Nanobody variants against the GST C-terminal domain of the Saccharomyces cerevisiae putative elongation factor 1 gamma homolog

Target sequence: DFKTRADILRWESLSNSDFLNEVCEVFFPLIGVKPYNATEFKAARENVDTIVSLYEKRLKKQQYLVCDDHETLADLISAAAFSLGFISFFDETWRSKHPEVTRWFNRVIKSRFFEGEFESFKMCETEMQPIK

Starting nanobody (both chains numbered sequentially): ELQLVESGGGLVQAGGSLTVSCAASGDIAGIISMGWSRQAPGKERELVAVIILLMFKNYADTVKGRFTISRDNAKNTLYLQMNSLKPEDTAMYYCAAVQHSRGRNYLHWGQGTQVTVSG

A model of the two together, with the target as the first chain:
């Protein structure tokens, strides 16, 4: 129905624009693609956690972002964006503070729609440090 | 070992177009991101365009609307289509890949291909 389609677009838009942009502002300095700037990096880290809180709150209520019992495109797109965090700065401490997102992510990356791309995926144990 | 080899650079008139390519070979498993950075003489290397997990594309503001990044998975080749070229786009263009393996991320660079835009 129209509400479900609107929810899918809402979560897709958040993942494709706001969340991905902030995650990349953390990720790229961590891997050396962009120069590190302490002020911008700290702001991006805080913005990521602010946006993640919306996902954590939603996923306390239901197994998937739009529906309770099955994934939608919103989950697939969002999980791809989250994967950059999980390989670089969503470490064991971070994951303990975000159990619903972490559980959801582990569930979604097993989707057949990813065609095995995540089979060798391994979350970081300790947050990467930026190359200064 | 993952190897990245750029090609397609050259001299082009302002307003013209050029496509540069980056062939990935060797240990290609686990590549999660590929992109282009450029470095003009006397300047720092800057990110131009990136493609993440074959789906997310991101561009520097200075090239938005003019440059298009794409990847051919069957050939393990990354492309940058550059249109409406300006003298300011003159730089050595470097291919980069981020490879995730055994819980660690590795950044790989190619040797670069020169793009020169004459006025």
């Amino acid at each position: 129905d129209f509400k479900t389609r609107a929810d899918i677009l809402r979560w897709e838009s958040l993942s494709n624009s706001d969340f991905l942009n902030e995650v990349c502002e953390v990720f790229f300095p961590l891997i050396g693609v962009k120069p590190y700037n302490a002020t911008e990096f700290k702001a991006a880290r805080e913005n990521v956690d602010t946006i993640v809180s919306l996902y954590e709150k939603r996923l306390k209520k239901q197994q998937y972002l739009v529906c309770d019992d099955h994934e939608t495109l919103a989950d697939l797109i969002s999980a791809a964006a989250f994967s950059l965090g999980f390989i670089s700065f969503f470490d064991e401490t971070w994951r303990s503070k975000h159990p619903e997102v972490t559980r959801w992510f582990n569930r979604v990356i097993k989707s057949r729609f990813f065609e095995g791309e995540f089979e060798s995926f391994k979350m970081c144990e300790t947050e990467m440090q930026p190359i200064k | 070992e993952l190897q990245l080899v750029e090609s397609g650079g050259g001299l082009v008139q302002a307003g013209g177009s050029l496509t540069v390519s980056c062939a990935a070979s060797g240990d290609i498993a686990g590549i999660i991101s590929m992109g282009w950075s450029r470095q003009a003489p006397g300047k720092e290397r800057e990110l131009v365009a990136v493609i993440i997990l074959l789906m997310f594309k991101n561009y520097a503001d200075t090239v938005k609307g003019r440059f298009t990044i794409s990847r051919d998975n069957a050939k393990n080749t990354l492309y940058l289509q550059m249109n409406s070229l300006k003298p300011e786009d003159t730089a050595m263009y470097y291919c980069a890949a981020v490879q995730h393996s055994r819980g660690r991320n590795y950044l790989h660079w190619g040797q670069g291909t020169q793009v020169t835009v004459s006025g």

All structures and binding outcomes here are computed predictions, and none has been measured.

1. M55W is predicted to weaken binding relative to the starting nanobody, which stays the running best. M55, in CDR2, only grazes target I77 and A80. The tryptophan variant cannot be placed on the target with confidence, so its contacts are unknown, but a large, rigid ring may be harder to accommodate than a flexible methionine.

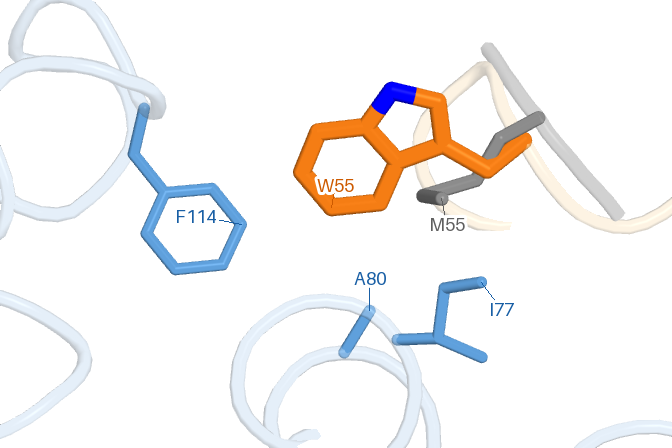
M55W overlaid on the earlier design's pose, with the old side chain gray, the new one orange and target I77, A80 and F114 blue. Each close-up shows one of several predicted models, with close polar atoms joined by dashes; some don't hold up in repeat predictions, and the text doesn't count them.

2. With H100E, predicted affinity decreases, and the mutation is dropped. In CDR3, H100 rests against target I87 and hydrogen bonds to the backbone of target K122. No reliable pose emerges with glutamate. A carboxylate is plausibly a poor substitute for a ring that offers both a flat packing face and a hydrogen bond.

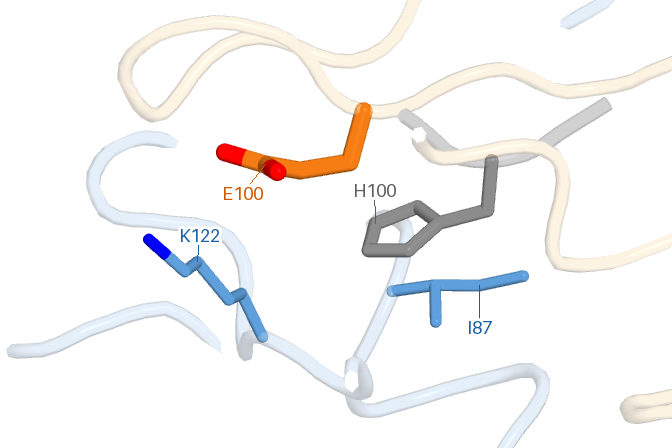
H100E with target I87 and K122.

3. G103R underperforms the running best in silico. G103, also in CDR3, makes only a glancing contact with target K122, and the variant's binding mode is uncertain. Arginine would bring positive charge near a lysine, although the loop may simply need glycine's small size or backbone freedom.

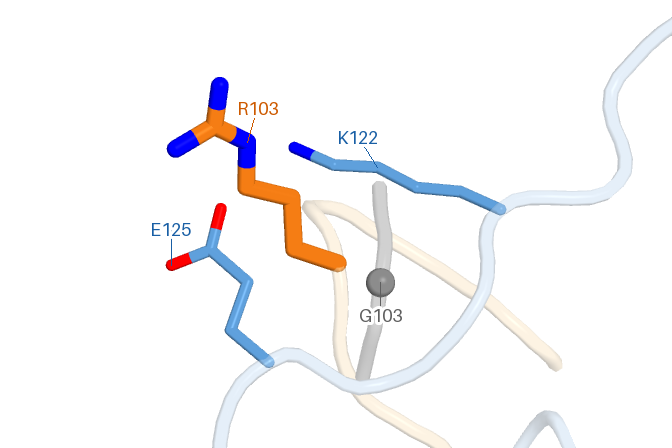
G103R overlaid on the earlier design's pose, with target K122 and E125.

4. V50Y+H100E is expected to hurt, so neither mutation is kept. V50 in CDR2 normally sits against target F28, while H100 engages target I87 and the K122 backbone. The model gives no dependable arrangement for the double mutant. Since H100E is already unfavorable alone, this design says little about tyrosine at position 50, beyond its failure to make up the loss.

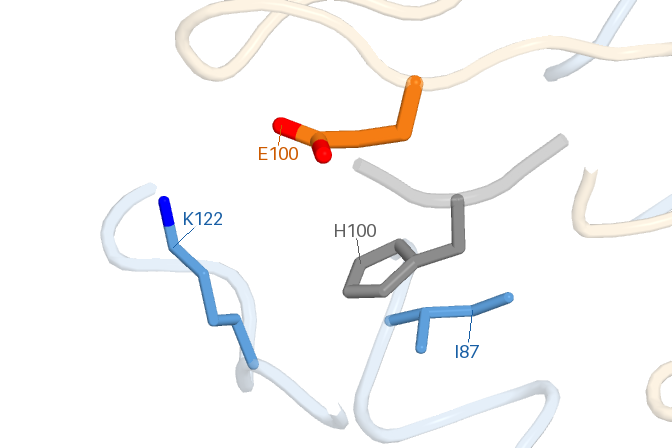
The H100E mutation of this pair, with target I87 and K122.

5. Predicted affinity decreases with V98W+H100I. Both positions are in CDR3, where V98 meets target I31 and H100 lies against target I87. Isoleucine cannot make histidine's side-chain hydrogen bond, and tryptophan may crowd a space that suits valine. With no trustworthy pose and neither mutation tested alone, the blame cannot be assigned.

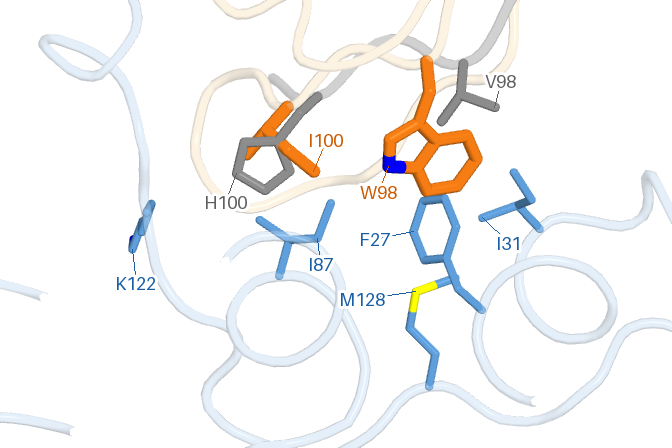
V98W+H100I with target F27, I31, I87, K122 and M128.

6. V50E+Q99S is predicted to weaken binding, leaving the starting nanobody as the running best. V50 contacts the ring of target F28, whereas Q99 in CDR3 has no consistent partner on the target. That makes a charge beside the phenylalanine the more obvious suspect. However, the variant's placement is unresolved, and Q99S could matter through the shape of the loop.

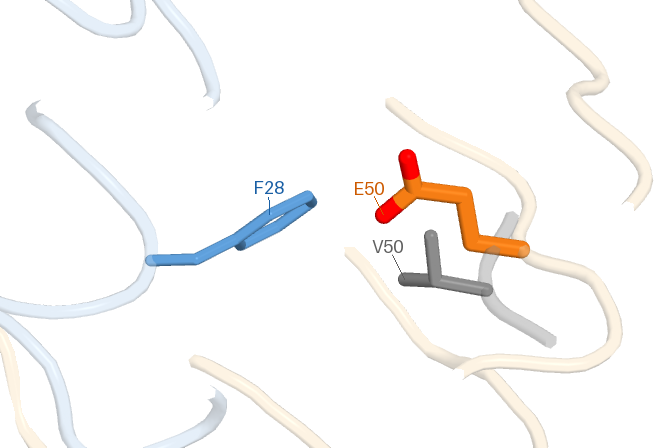
V50E with target F28.

7. F56Y underperforms in silico and is set aside. F56 in CDR2 nestles among target N16, L20, I77, A80 and A81, a mostly nonpolar patch formed by helices. Tyrosine adds only a hydroxyl, yet the model no longer settles on a pose. The patch may lack room for a longer side chain, or a suitable partner for its polar tip.

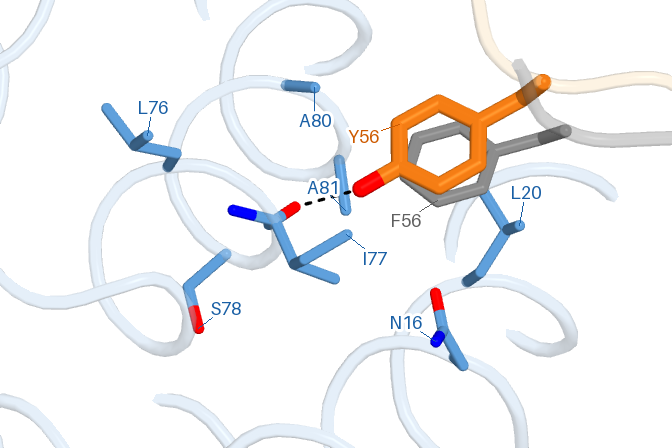
F56Y with target N16, L20, L76, I77, S78, A80 and A81.

8. G103V is expected to hurt. The glycine only brushes target K122, and the valine variant has no reliable pose from which to read new contacts. Because both a charged and a nonpolar replacement fall behind, charge repulsion cannot be the whole explanation. A need for glycine's compactness or flexibility in CDR3 would fit both results.

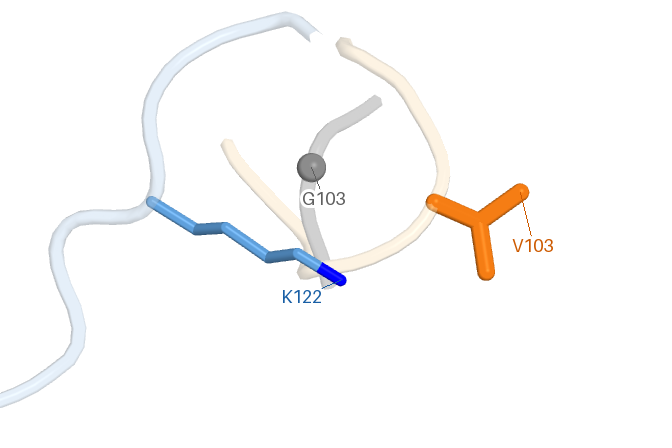
G103V overlaid on the earlier design's pose, with target K122.

9. F56L is predicted to strengthen binding by a large margin and becomes the running best. Leucine touches the same target residues as phenylalanine: N16, L20, I77, A80 and A81. The gains appear in its CDR2 neighbors, as L53 reaches target F118 and M55 settles against target L76 and I77. A reasonable inference is that the smaller, still hydrophobic side chain lets the whole loop seat more closely, which also fits the setback with tyrosine.

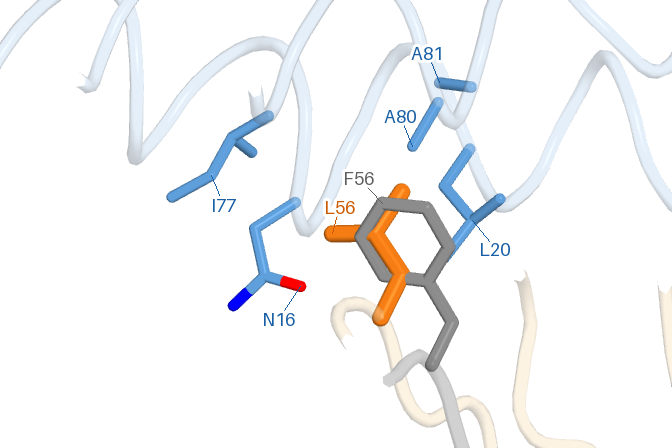
F56L with target N16, L20, I77, A80 and A81.

10. M55I, added to F56L, leaves predicted affinity about the same and is not carried forward. Methionine lies against target L76, I77, F113 and F114. Isoleucine keeps all of these but F114, while binder I52 picks up target A80. This hydrophobic patch seems to accept either medium-sized side chain, with the lost and gained contacts perhaps balancing out.

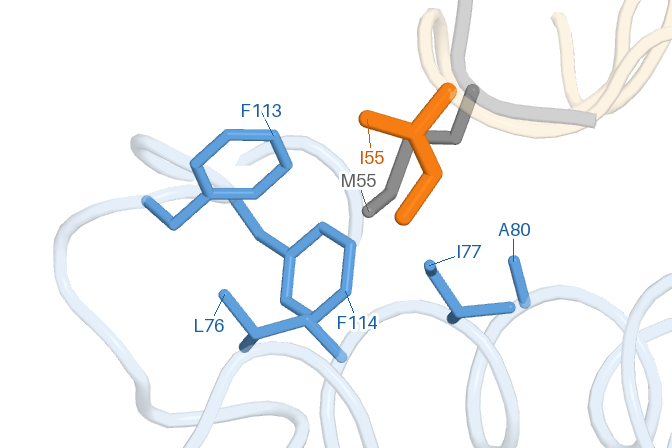
M55I with target L76, I77, A80, F113 and F114.

11. With L53M+N58G, predicted affinity decreases sharply. In CDR2 of the running best, L53 contacts target A80 and F118, and N58 hydrogen bonds to target N21. The variant cannot be positioned reliably. Glycine removes the amide available for that bond and may loosen the backbone, but this design alone cannot separate its effect from that of the methionine.

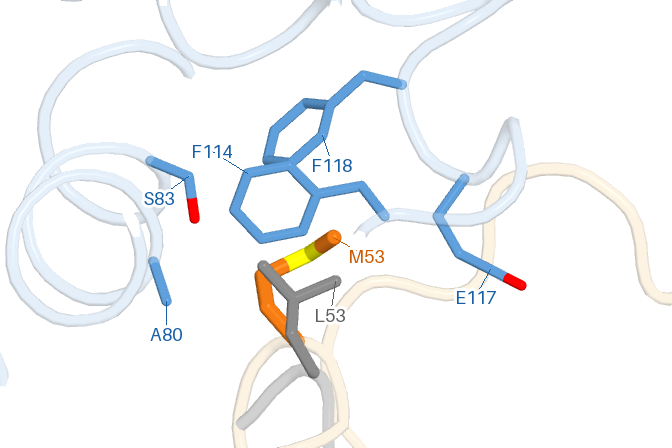
L53M with target A80, S83, F114, E117 and F118.

12. I52L+L56Y is expected to hurt badly, so the F56L design remains the running best. Before the change, I52 touches target L20 and L84, and L56 shares L20 within its own helical patch. The new contacts are too uncertain to describe. Tyrosine at position 56 is already unfavorable in design 7 and could account for the drop, leaving the effect of I52L unknown.

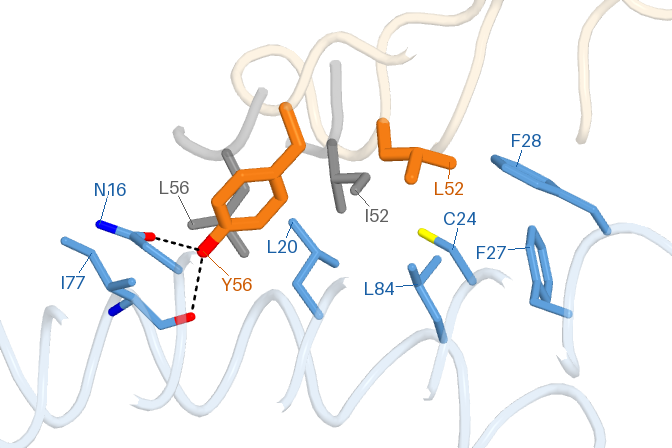
I52L+L56Y with target N16, L20, C24, F27, F28, I77 and L84.

13. N105V underperforms the running best by a wide margin in silico. N105 in CDR3 contacts target I31 and I87 and hydrogen bonds to the I87 backbone. Valine keeps I87 and reaches target M128, but gives up I31 and the hydrogen bond, while binder L107 loses target G32. The amide probably anchors this part of the loop, so a nonpolar replacement can be costly even among nonpolar neighbors.

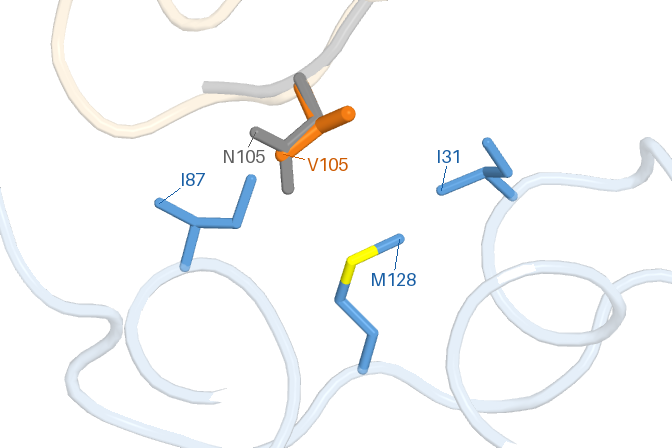
N105V with target I31, I87 and M128.

14. Predicted affinity increases with I32V, which joins F56L in the running best. In CDR1, I32 presses against target S83 and I87, whereas valine, one carbon smaller, only skims target L84 and I87. Direct contact is lighter, so the contacts do not explain the gain.

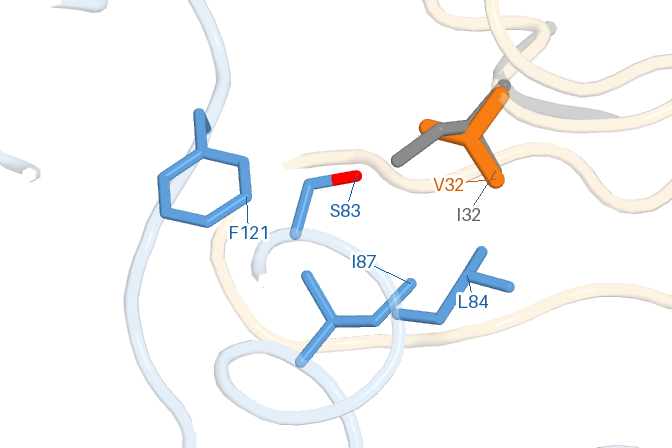
I32V with target S83, L84, I87 and F121.

15. S33M+L53M outperforms the running best in silico, and both mutations are kept. S33 in CDR1 hardly reaches target F28, while M33 lies against both F27 and F28. M53 retains leucine's contacts with target A80 and F118, and binder R102 loses a backbone-to-backbone hydrogen bond with target S120. Methionine suits aromatic surfaces, so the new packing at position 33 is a plausible source of the gain, though neither mutation is tested alone. L53M is at least tolerable here, which casts more suspicion on N58G in design 11.

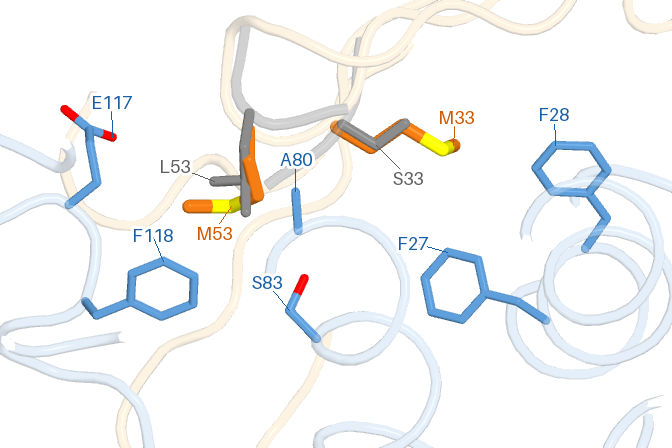
S33M+L53M with target F27, F28, A80, S83, E117 and F118.

The best design overall is I32V+S33M+L53M+F56L. It is predicted to bind far better than the starting nanobody, and its interface is modelled with confidence.

Final sequence: ELQLVESGGGLVQAGGSLTVSCAASGDIAGIVMMGWSRQAPGKERELVAVIIMLMLKNYADTVKGRFTISRDNAKNTLYLQMNSLKPEDTAMYYCAAVQHSRGRNYLHWGQGTQVTVSG

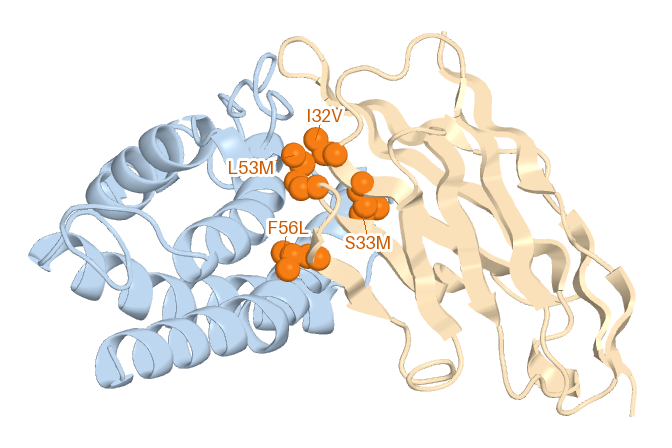
The whole final complex, with the target pale blue, the binder pale orange and the side chains that differ from the start as orange spheres.

For this target, the predictions favor a largely hydrophobic interface built from medium-sized side chains. CDR2 carries much of it. L56 fits against target N16, L20, A80 and A81, with leucine preferred over phenylalanine and tyrosine. Around it, I52 meets target L20 and L84, M53 meets target A80 and F118, and either methionine or isoleucine at 55 covers target L76, I77 and F113. Binder M33, V50 and framework L47 gather around target F28, while binder V98 and L107 cover target I31. At binder position 32, valine is favored over isoleucine.

The predictions also favor keeping the binder's polar anchors: H100 and N105, which bond to the backbone of target K122 and I87 respectively, and probably N58, which bonds to target N21. Glycine is preferred at binder position 103. The changes to avoid are tryptophan at 55, aromatic rings at 56, glutamate at 100, valine at 105 and added bulk at 103. Charge or bulk at 50 and tryptophan at 98 also look risky, though that evidence comes only from paired mutations.